The target was the self-protective colicin-like immunity protein from Verrucomicrobiota: MDDPEILALLPAIAEQLQSPETPFVKEAYEHLLAQEDIEEEEARYMLAFCLADEIEKMNREERGFDLARYQMLLSLLPALPE

The starting binder was an antibody Fv: VH: QVQLQESGPGLVKPSETLSLTCTVSGFSIKDYAVHWVRQAPGKGLEWLGVINYLGITVYNTPFTSRLTISVDTSKNQFSLKLSSVTAADTAVYYCARDSLSAFRHWGQGTLVTVSS VL: EIVLTQSPDFQSVTPKEKVTITCRASQSKRMLSHWYQQKPDQSPKLLIKHLSKLASGIPSRFSGSGSGTDFTLTINSLEAEDAATYYCQQSNLSTSTFGQGTKLEIK

In silico complex, binder last:
């Protein structure tokens, strides 16, 4: 878990975990932590992974940030569709 | 206790369809995806594909035309079908539970031999 | 398509020596990297997840590291029971690829 692009997003994840505007981020975090052998660092990295994926797709498709897609990716953790 | 168990016929004729079932227990299939991995005798591990509880699948590129992975939530089962088999498809077939892309829980594997 | 190349393919090692197995990936961006041990007639066993995190129940003589496209499994002070085949894996959470394997034998 060493991708600099993902690590750079961890502060944004920390903010989202505390924000009443993004309750689905905390819900996804708590769901991951309830699973076997998942620690807080791993869970936060995976949230950042989903955020990075939506940012990259937003940029590649030249569109705005898709909040519904971000929320969908989080709900499917730990496995993501392509 | 997390358990995965592969089952199916051990022998399949060339050009026919290989069909396997992975029966799971000790976890909710609504919370985890399952992968299929195979290993030809004396060879390495080969990832085949993954399915989640919604039936969303991703297949390894060489298998996209022949492979179908499905799930039956009422039976706690995942299934694999591989069509048009040849001797190259002879392998031990494993199912494994995904945990943040790592596979901690594996079935014991089932050998499938493709032979006339 | 991601290709993982392990090095070496085979190594014969004296007990208590340090062993390093290397995996080279065709890419590293947004990839998760893992290591498995497999003994004859057994399912693979997870050793290291997410590059460097030791899986539950795995001895501390195993460690993982890496950066960019190269990652390594290290066995510090090899034990007789470590004779096995080792596989690297890389995943983007959707797709996965395994290396070709490294067989370790004990002299």
């Amino acid at each position: 878990m060493d991708d600099p692009e993902i690590l750079a997003l961890l502060p944004a994840i920390a903010e989202q975990l505390q924000s009443p505007e993004t309750p689905f981020v905390k819900e996804a975090y708590e769901h991951l932590l309830a699973q076997e052998d998942i620690e807080e660092e791993e869970a936060r990295y995976m949230l950042a992974f989903c955020l990075a994926d939506e940012i990259e797709k937003m940029n590649r498709e030249e569109r705005g940030f898709d909040l519904a897609r971000y929320q969908m990716l989080l709900s499917l953790l730990p496995a993501l569709p392509e | 206790q997390v358990q995965l168990q592969e089952s199916g016929p051990g022998l399949v004729k060339p050009s026919e369809t290989l069909s396997l079932t992975c029966t799971v227990s000790g976890f909710s299939i609504k919370d985890y995806a399952v992968h299929w991995v195979r290993q030809a005798p004396g060879k390495g591990l080969e990832w085949l594909g993954v399915i989640n509880y919604l039936g969303i699948t991703v297949y390894n590129t060489p298998f996209t035309s022949r492979l179908t992975i499905s799930v039956d939530t009422s039976k706690n089962q995942f299934s694999l079908k591989l069509s048009s088999v040849t001797a190259a498809d002879t392998a031990v077939y494993y199912c494994a539970r995904d945990s943040l892309s790592a596979f901690r829980h594996w079935g014991q594997g089932t050998l499938v031999t493709v032979s006339s | 398509e991601i290709v993982l190349t392990q090095s070496p393919d085979f190594q014969s090692v004296t007990p208590k020596e340090k062993v390093t197995i290397t995996c080279r990936a065709s890419q590293s961006k947004r990839m998760l990297s893992h290591w498995y041990q497999q003994k004859p007639d057994q399912s693979p066993k997870l050793l290291i997840k997410h590059l460097s995190k030791l899986a539950s129940g795995i001895p501390s003589r195993f460690s993982g590291s890496g950066s960019g496209t190269d990652f390594t499994l290290t066995i510090n002070s090899l034990e007789a029971e470590d004779a096995a085949t080792y596989y690297c894996q890389q995943s983007n959470l959707s797709t996965s690829t395994f290396g070709q394997g490294t067989k370790l034998e004990i002299k």

The site combined a hydrophobic patch around M46 and F49 with acidic residues near the N terminus, from E36 to E42, and at D53 and E56. Numbering is sequential along each chain; binder residues are marked VH or VL, and unmarked residues belong to the target. All structures and outcomes were predicted rather than measured, and may not reflect real binding.

## Variant 1: VH 32 and VL 49

The first variant combined Y to S at VH position 32, which lay against Q35, with K to Y at VL framework position 49, which engaged E42 and the D37 backbone. Predicted binding after these swaps was weaker. The serine grazed P78, the tyrosine hydrogen-bonded to E42, and the pose shifted. Lost packing or lost charge could have been responsible.

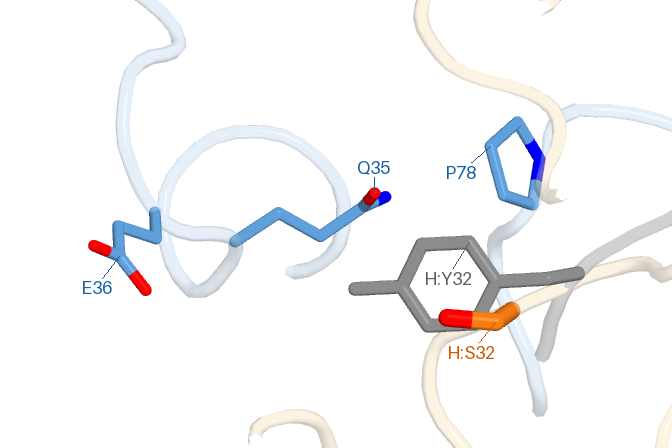
Y to S at VH position 32 near Q35, E36 and P78, with the old side chain gray, the new one orange and target residues blue. In every panel, a dashed line is a polar contact in that particular model; a bond that most other predictions lack is treated as absent in the text.

## Variant 2: VL 30 and 94

R to G at VL position 30 accompanied S to G at VL position 94. The arginine, in CDR-L1, had paired with D53 and E56 and rested against I6 and F49; the serine had skimmed P81 and E82. In silico, the pair lowered affinity. Both glycines made only glancing contact. Losing the arginine's side chain plausibly mattered, though neither swap was isolated.

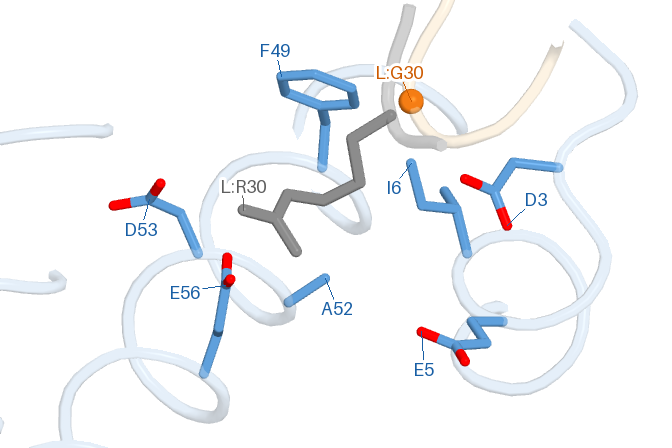
R to G at VL position 30, with I6, F49, D53 and E56.

## Variant 3: VH 100

L to R at VH position 100 replaced a CDR-H3 leucine nestled among I38, M46 and P78. Once it was introduced, the Fv became a much weaker binder in the model. No reliable pose emerged, probably because a charge suited these nonpolar neighbours poorly.

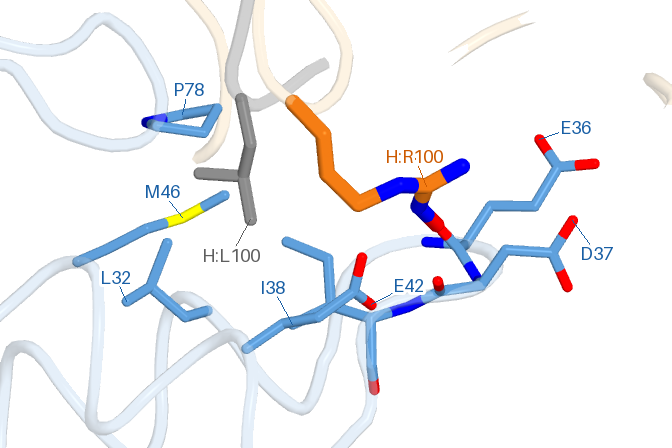
L to R at VH position 100, with I38, M46 and P78.

## Variant 4: VL 94

S to A at VL position 94 removed the hydroxyl from the CDR-L3 serine near P81 and E82. Computed binding after this swap was weaker. Alanine rested against E82, while VL R30 lost its backbone hydrogen bond to D3. The local contacts offered no clear explanation.

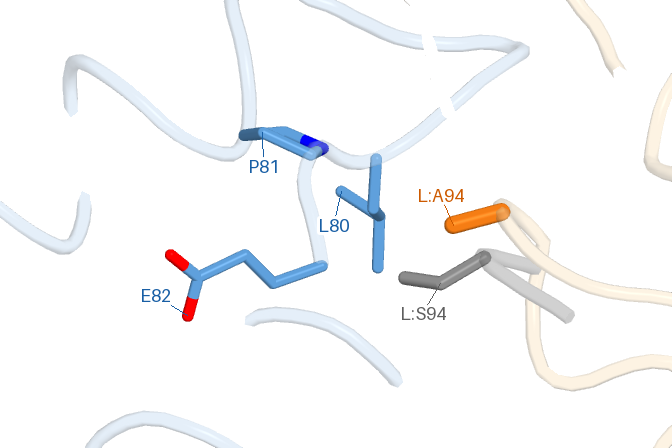
S to A at VL position 94, with L80, P81 and E82.

## Variant 5: VH 98 and VL 30

D to F at VH position 98, which brushed P78 and A79, came with R to M at VL position 30, the partner of D53 and E56. In silico, affinity fell sharply. The complex could not be placed confidently, so added bulk and lost salt bridges both remained possible causes.

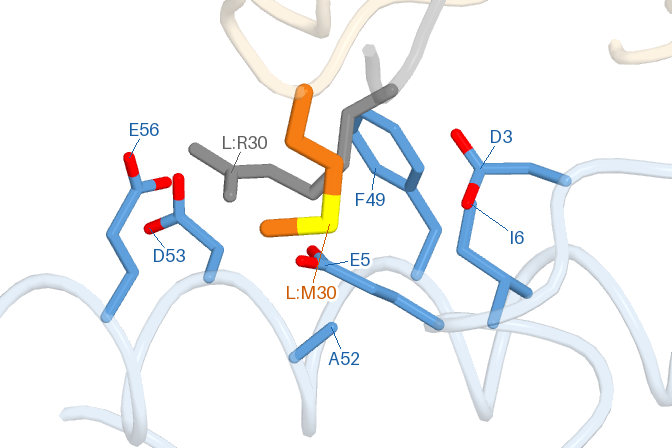
R to M at VL position 30, with F49, D53 and E56.

## Variant 6: VL 29

K to R at VL position 29 replaced a lysine salt-bridged to E5. With this swap in place, the Fv was predicted to be a weaker binder. Arginine found no lasting contact, and VL R30 lost its bond to D3, suggesting that charge alone was insufficient here.

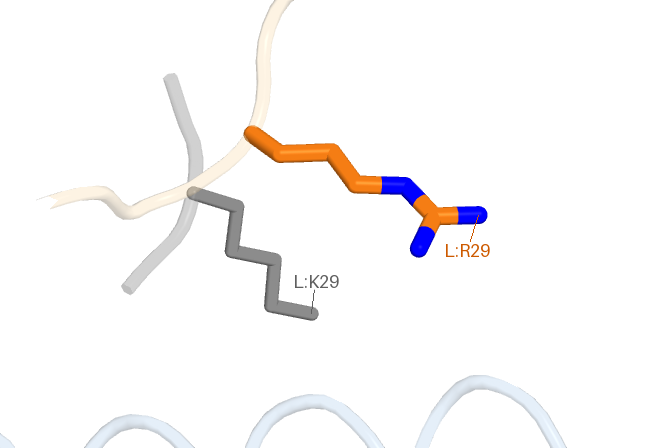
K to R at VL position 29, with the old binder overlaid on the new pose and no target residue close enough to draw.

## Variant 7: VL 49

K to D at VL position 49 reversed the charge facing E42 and the D37 backbone. Modelled binding afterwards was far weaker. There was no dependable pose; repulsion between the aspartate and this acidic stretch was the likely reason.

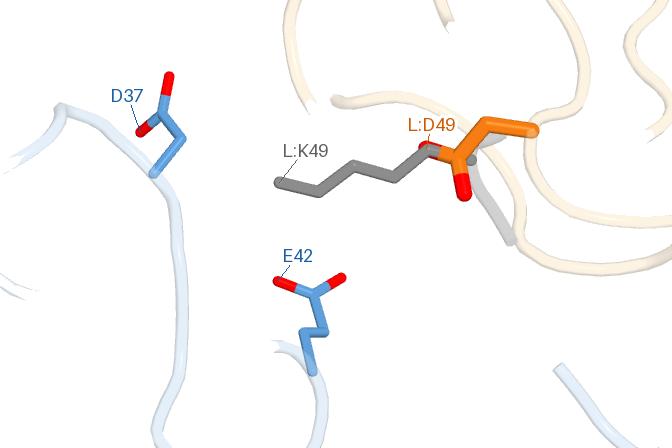
K to D at VL position 49, with D37 and E42.

## Variant 8: VL 29

K to N at VL position 29 exchanged the partner of E5 for a short, neutral amide. In silico, this lowered affinity. Asparagine, like arginine, held no stable contact, so the position seemed to favor lysine's particular combination of shape and charge.

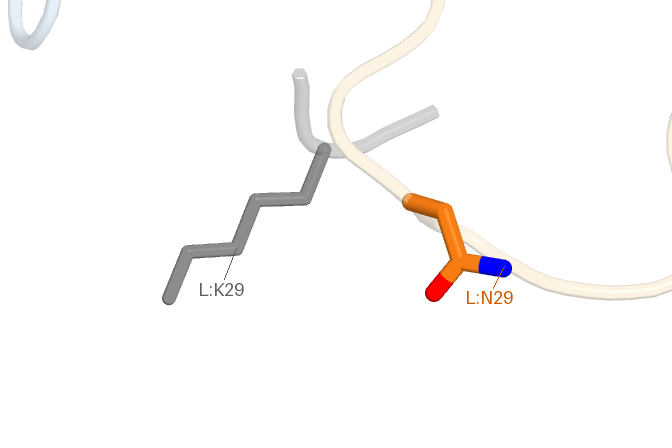
K to N at VL position 29, with the old binder overlaid on the new pose and no target residue within drawing range.

## Variant 9: VH 104

R to Y at VH position 104 replaced a CDR-H3 arginine paired with E36 and D37. Once tyrosine was introduced, the modelled Fv became a weaker binder. The ring lay against D37 but could not form salt bridges, and a new pairing of VH R97 with D37 apparently did not compensate.

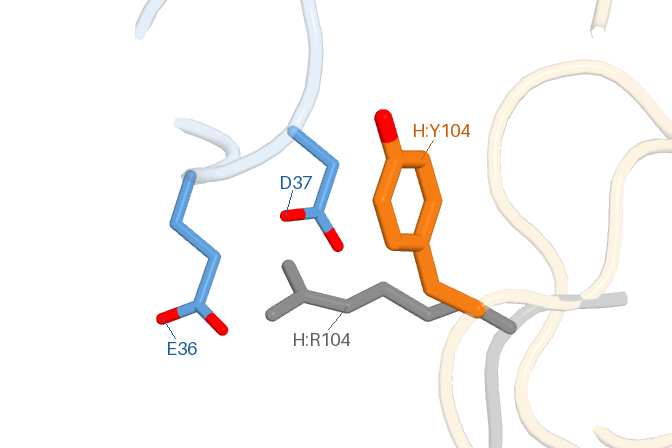
R to Y at VH position 104, with E36 and D37.

## Variant 10: VL 95

T to R at VL position 95 altered a CDR-L3 residue that had no consistent partner. Predicted binding after the swap was stronger, and this variant replaced the starting Fv as the best design so far. Arginine lay along E82 and formed a salt bridge with it, probably reaching an acid too distant for threonine. VH D31 also gained contact with Q35.

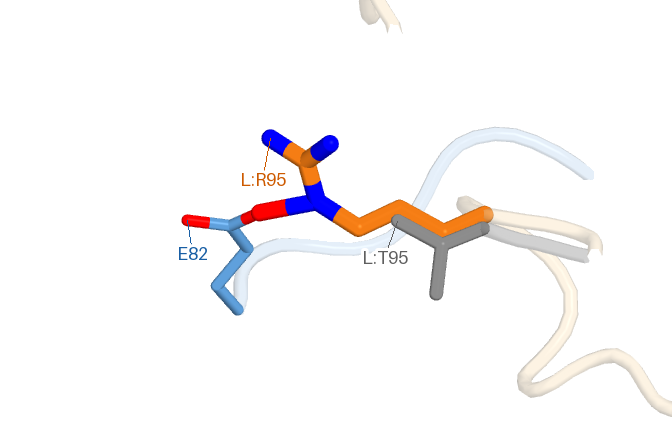
T to R at VL position 95, with E82.

## Variant 11: VH 31 and VL 93

With VL R95 carried forward, D to L at VH position 31 joined L to F at VL position 93. The aspartate had contacted H31 and Q35; the leucine, M46, F49 and L80. In silico, affinity dropped below that of the best design so far. VH L31 met H31 and A34, and VL F93 kept the old partners, but VL L32 lost M46. This variant alone could not separate the swaps.

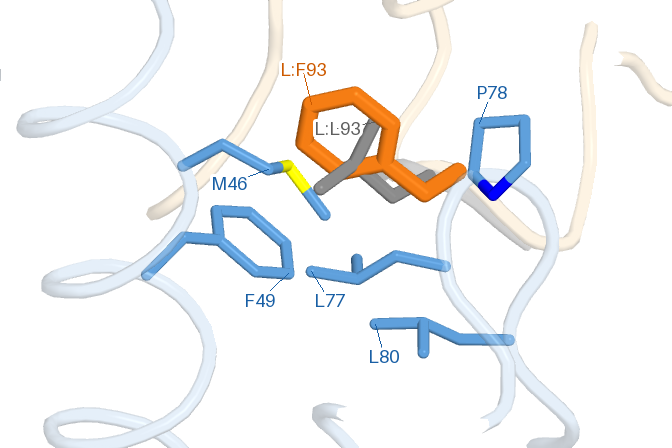
L to F at VL position 93, with M46, F49 and L80.

## Variant 12: VL 30

R to H at VL position 30 replaced the arginine bridging D53 and E56. With histidine in place, the Fv was expected to be a weaker binder. The ring still touched I6, F49 and A52 and hydrogen-bonded to E5 and E56, but a mostly neutral side chain apparently could not make up for the salt bridges.

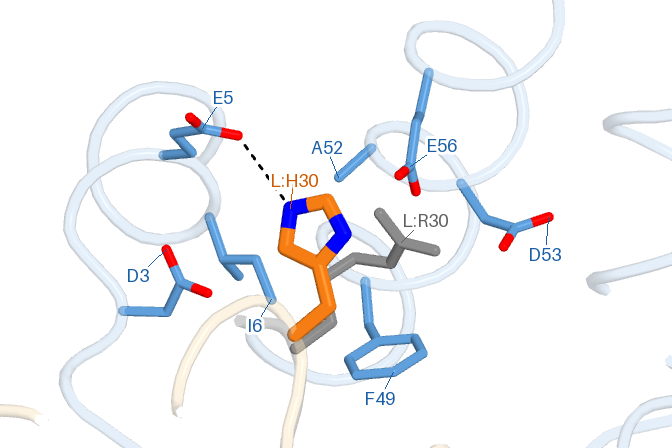
R to H at VL position 30, with E5, F49, D53 and E56.

## Variant 13: VH 104 and VL 93

R to T at VH position 104, the partner of E36 and D37, accompanied L to I at VL position 93, which sat against M46, F49 and L80. Computed binding after both was far weaker. The pose shifted, threonine had no persistent partner, and isoleucine met F49, C50, L73 and L76. Lost charge and altered branching may both have contributed.

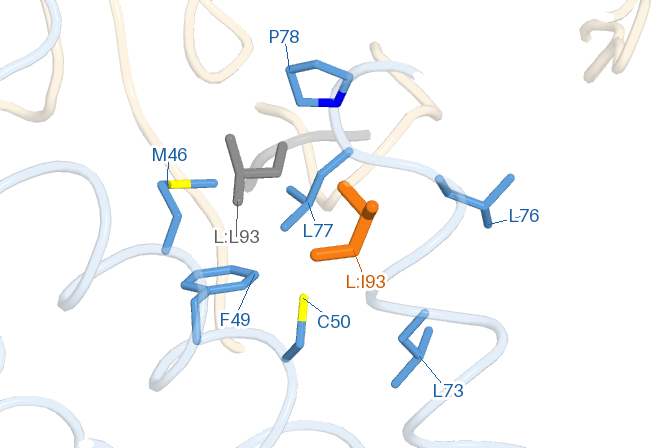
L to I at VL position 93, with M46, F49, C50, L73 and L76.

## Variant 14: VL 30

R to N at VL position 30 shortened the side chain spanning I6, F49, A52, D53 and E56. In silico, this greatly lowered affinity. Asparagine retained only F49 and A52, and VH R104 and VH H105 let go of E36. It probably fared worse than histidine because it gave up packing and hydrogen bonding as well as charge.

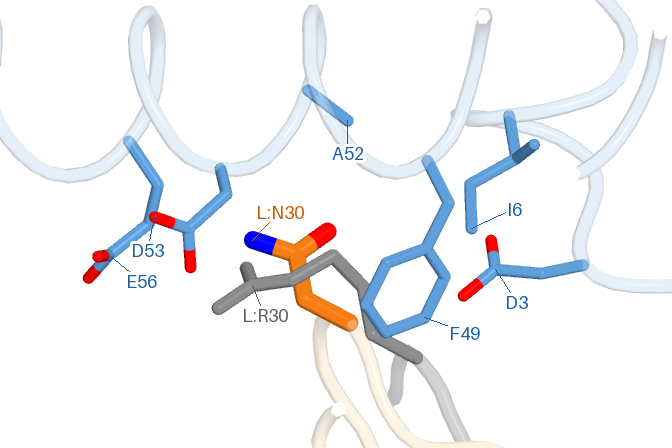
R to N at VL position 30, with F49, A52, D53 and E56.

## Variant 15: VL 93

L to F at VL position 93, against M46, F49 and L80, now came alone. Once it was introduced, the Fv became a weaker binder in the prediction. Phenylalanine kept those partners, but VL L32 lost M46 and VL S94 lost a hydrogen bond to the L80 backbone. The larger ring may have crowded its neighbours.

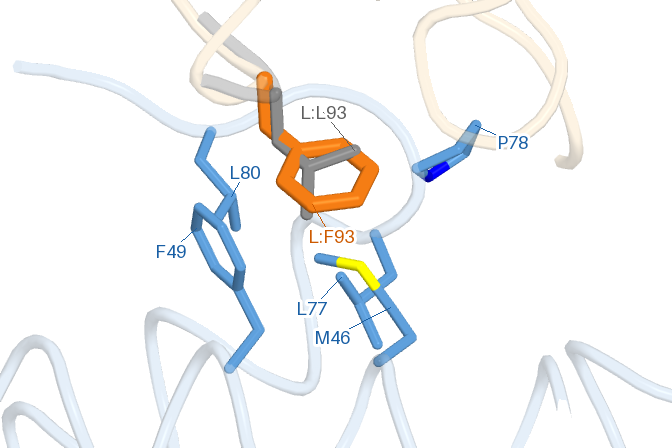
L to F at VL position 93, with M46, F49 and L80.

## Variant 16: VH 104

R to S at VH position 104 removed the charge facing E36 and D37. Modelled binding after this swap was weaker. Serine made no sustained contact, and VH H105 lost its hydrogen bond to E36. As with tyrosine and threonine, the missing positive charge was a likely cost.

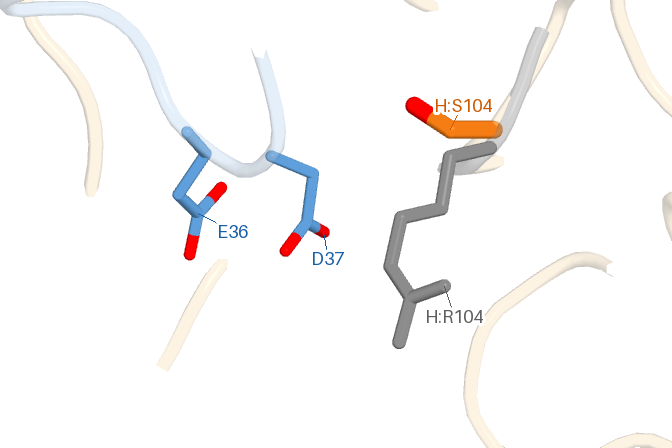
R to S at VH position 104, with E36 and D37.

## Variant 17: VH 31 and VL 32

D to L at VH position 31, which contacted H31 and Q35, came with L to F at VL position 32, which touched M46. In silico, the pair raised affinity, and both swaps entered the best design so far. VL F32 spread across M1, Y45, M46 and F49, while VH L31 rested on H31 and A34 and kept the backbone bond to Q35. Broader nonpolar contact probably helped, but neither swap was tested alone.

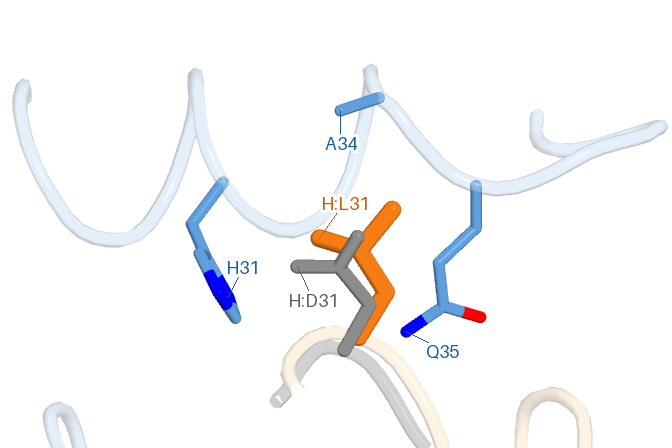
D to L at VH position 31, with H31, A34 and Q35.

## Variant 18: VL 92

N to M at VL position 92 changed a CDR-L3 residue that only brushed F49. Once methionine was introduced, the Fv was predicted to be a far weaker binder. The new side chain found no regular partner, and VL L93 and VL S94 lost hydrogen bonds to the L80 and P81 backbones, respectively. Direct contacts did not explain so large a drop; the asparagine may have supported the loop's shape.

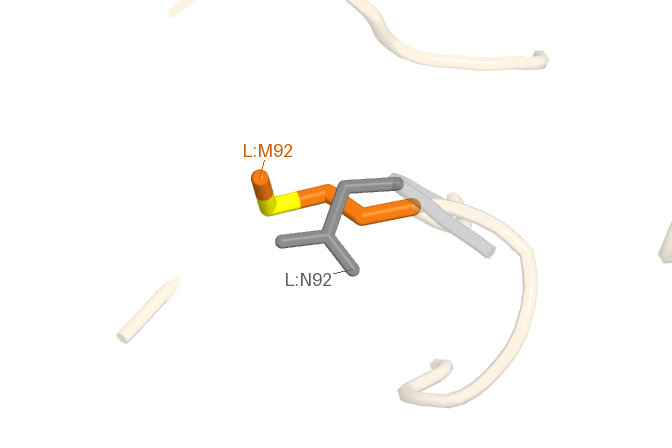
N to M at VL position 92, with no target residue near enough to draw.

## The resulting design

The best design overall was variant 17: VH: QVQLQESGPGLVKPSETLSLTCTVSGFSIKLYAVHWVRQAPGKGLEWLGVINYLGITVYNTPFTSRLTISVDTSKNQFSLKLSSVTAADTAVYYCARDSLSAFRHWGQGTLVTVSS VL: EIVLTQSPDFQSVTPKEKVTITCRASQSKRMFSHWYQQKPDQSPKLLIKHLSKLASGIPSRFSGSGSGTDFTLTINSLEAEDAATYYCQQSNLSRSTFGQGTKLEIK

It carried T to R at VL position 95, D to L at VH position 31 and L to F at VL position 32. Its interface was confidently modelled, and its predicted binding was far stronger than at the start.

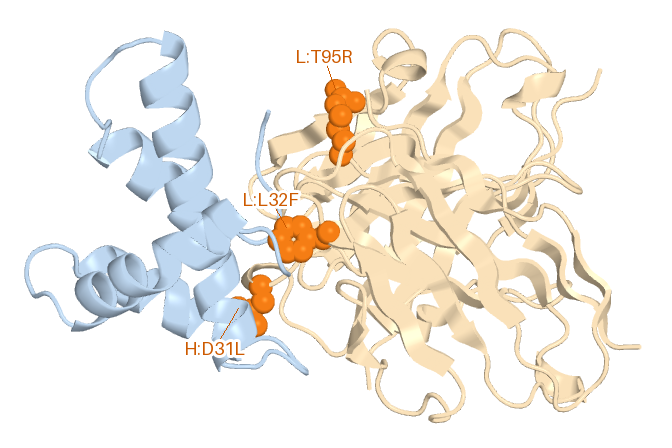
The final complex, with the target pale blue, the binder pale orange and the side chains changed from the start as orange spheres.

The predictions favored a nonpolar center bordered by positive charges. VH L100, VL L93 and VL F32 covered the patch around M46 and F49, although the gain with VL F32 was seen only together with VH L31. Around them, long basic side chains met the target's acids: VL R30 at D53 and E56, VL K49 at E42, VH R104 at D37, VL K29 at E5 and VL R95 at E82.

The predictions argued against neutralizing or reversing those charges, putting arginine at VH 100, or enlarging VL L93 to phenylalanine. They also discouraged assuming that a conservative swap, as at VL K29, or a lightly engaged position, such as VL N92 or VL S94, was safe.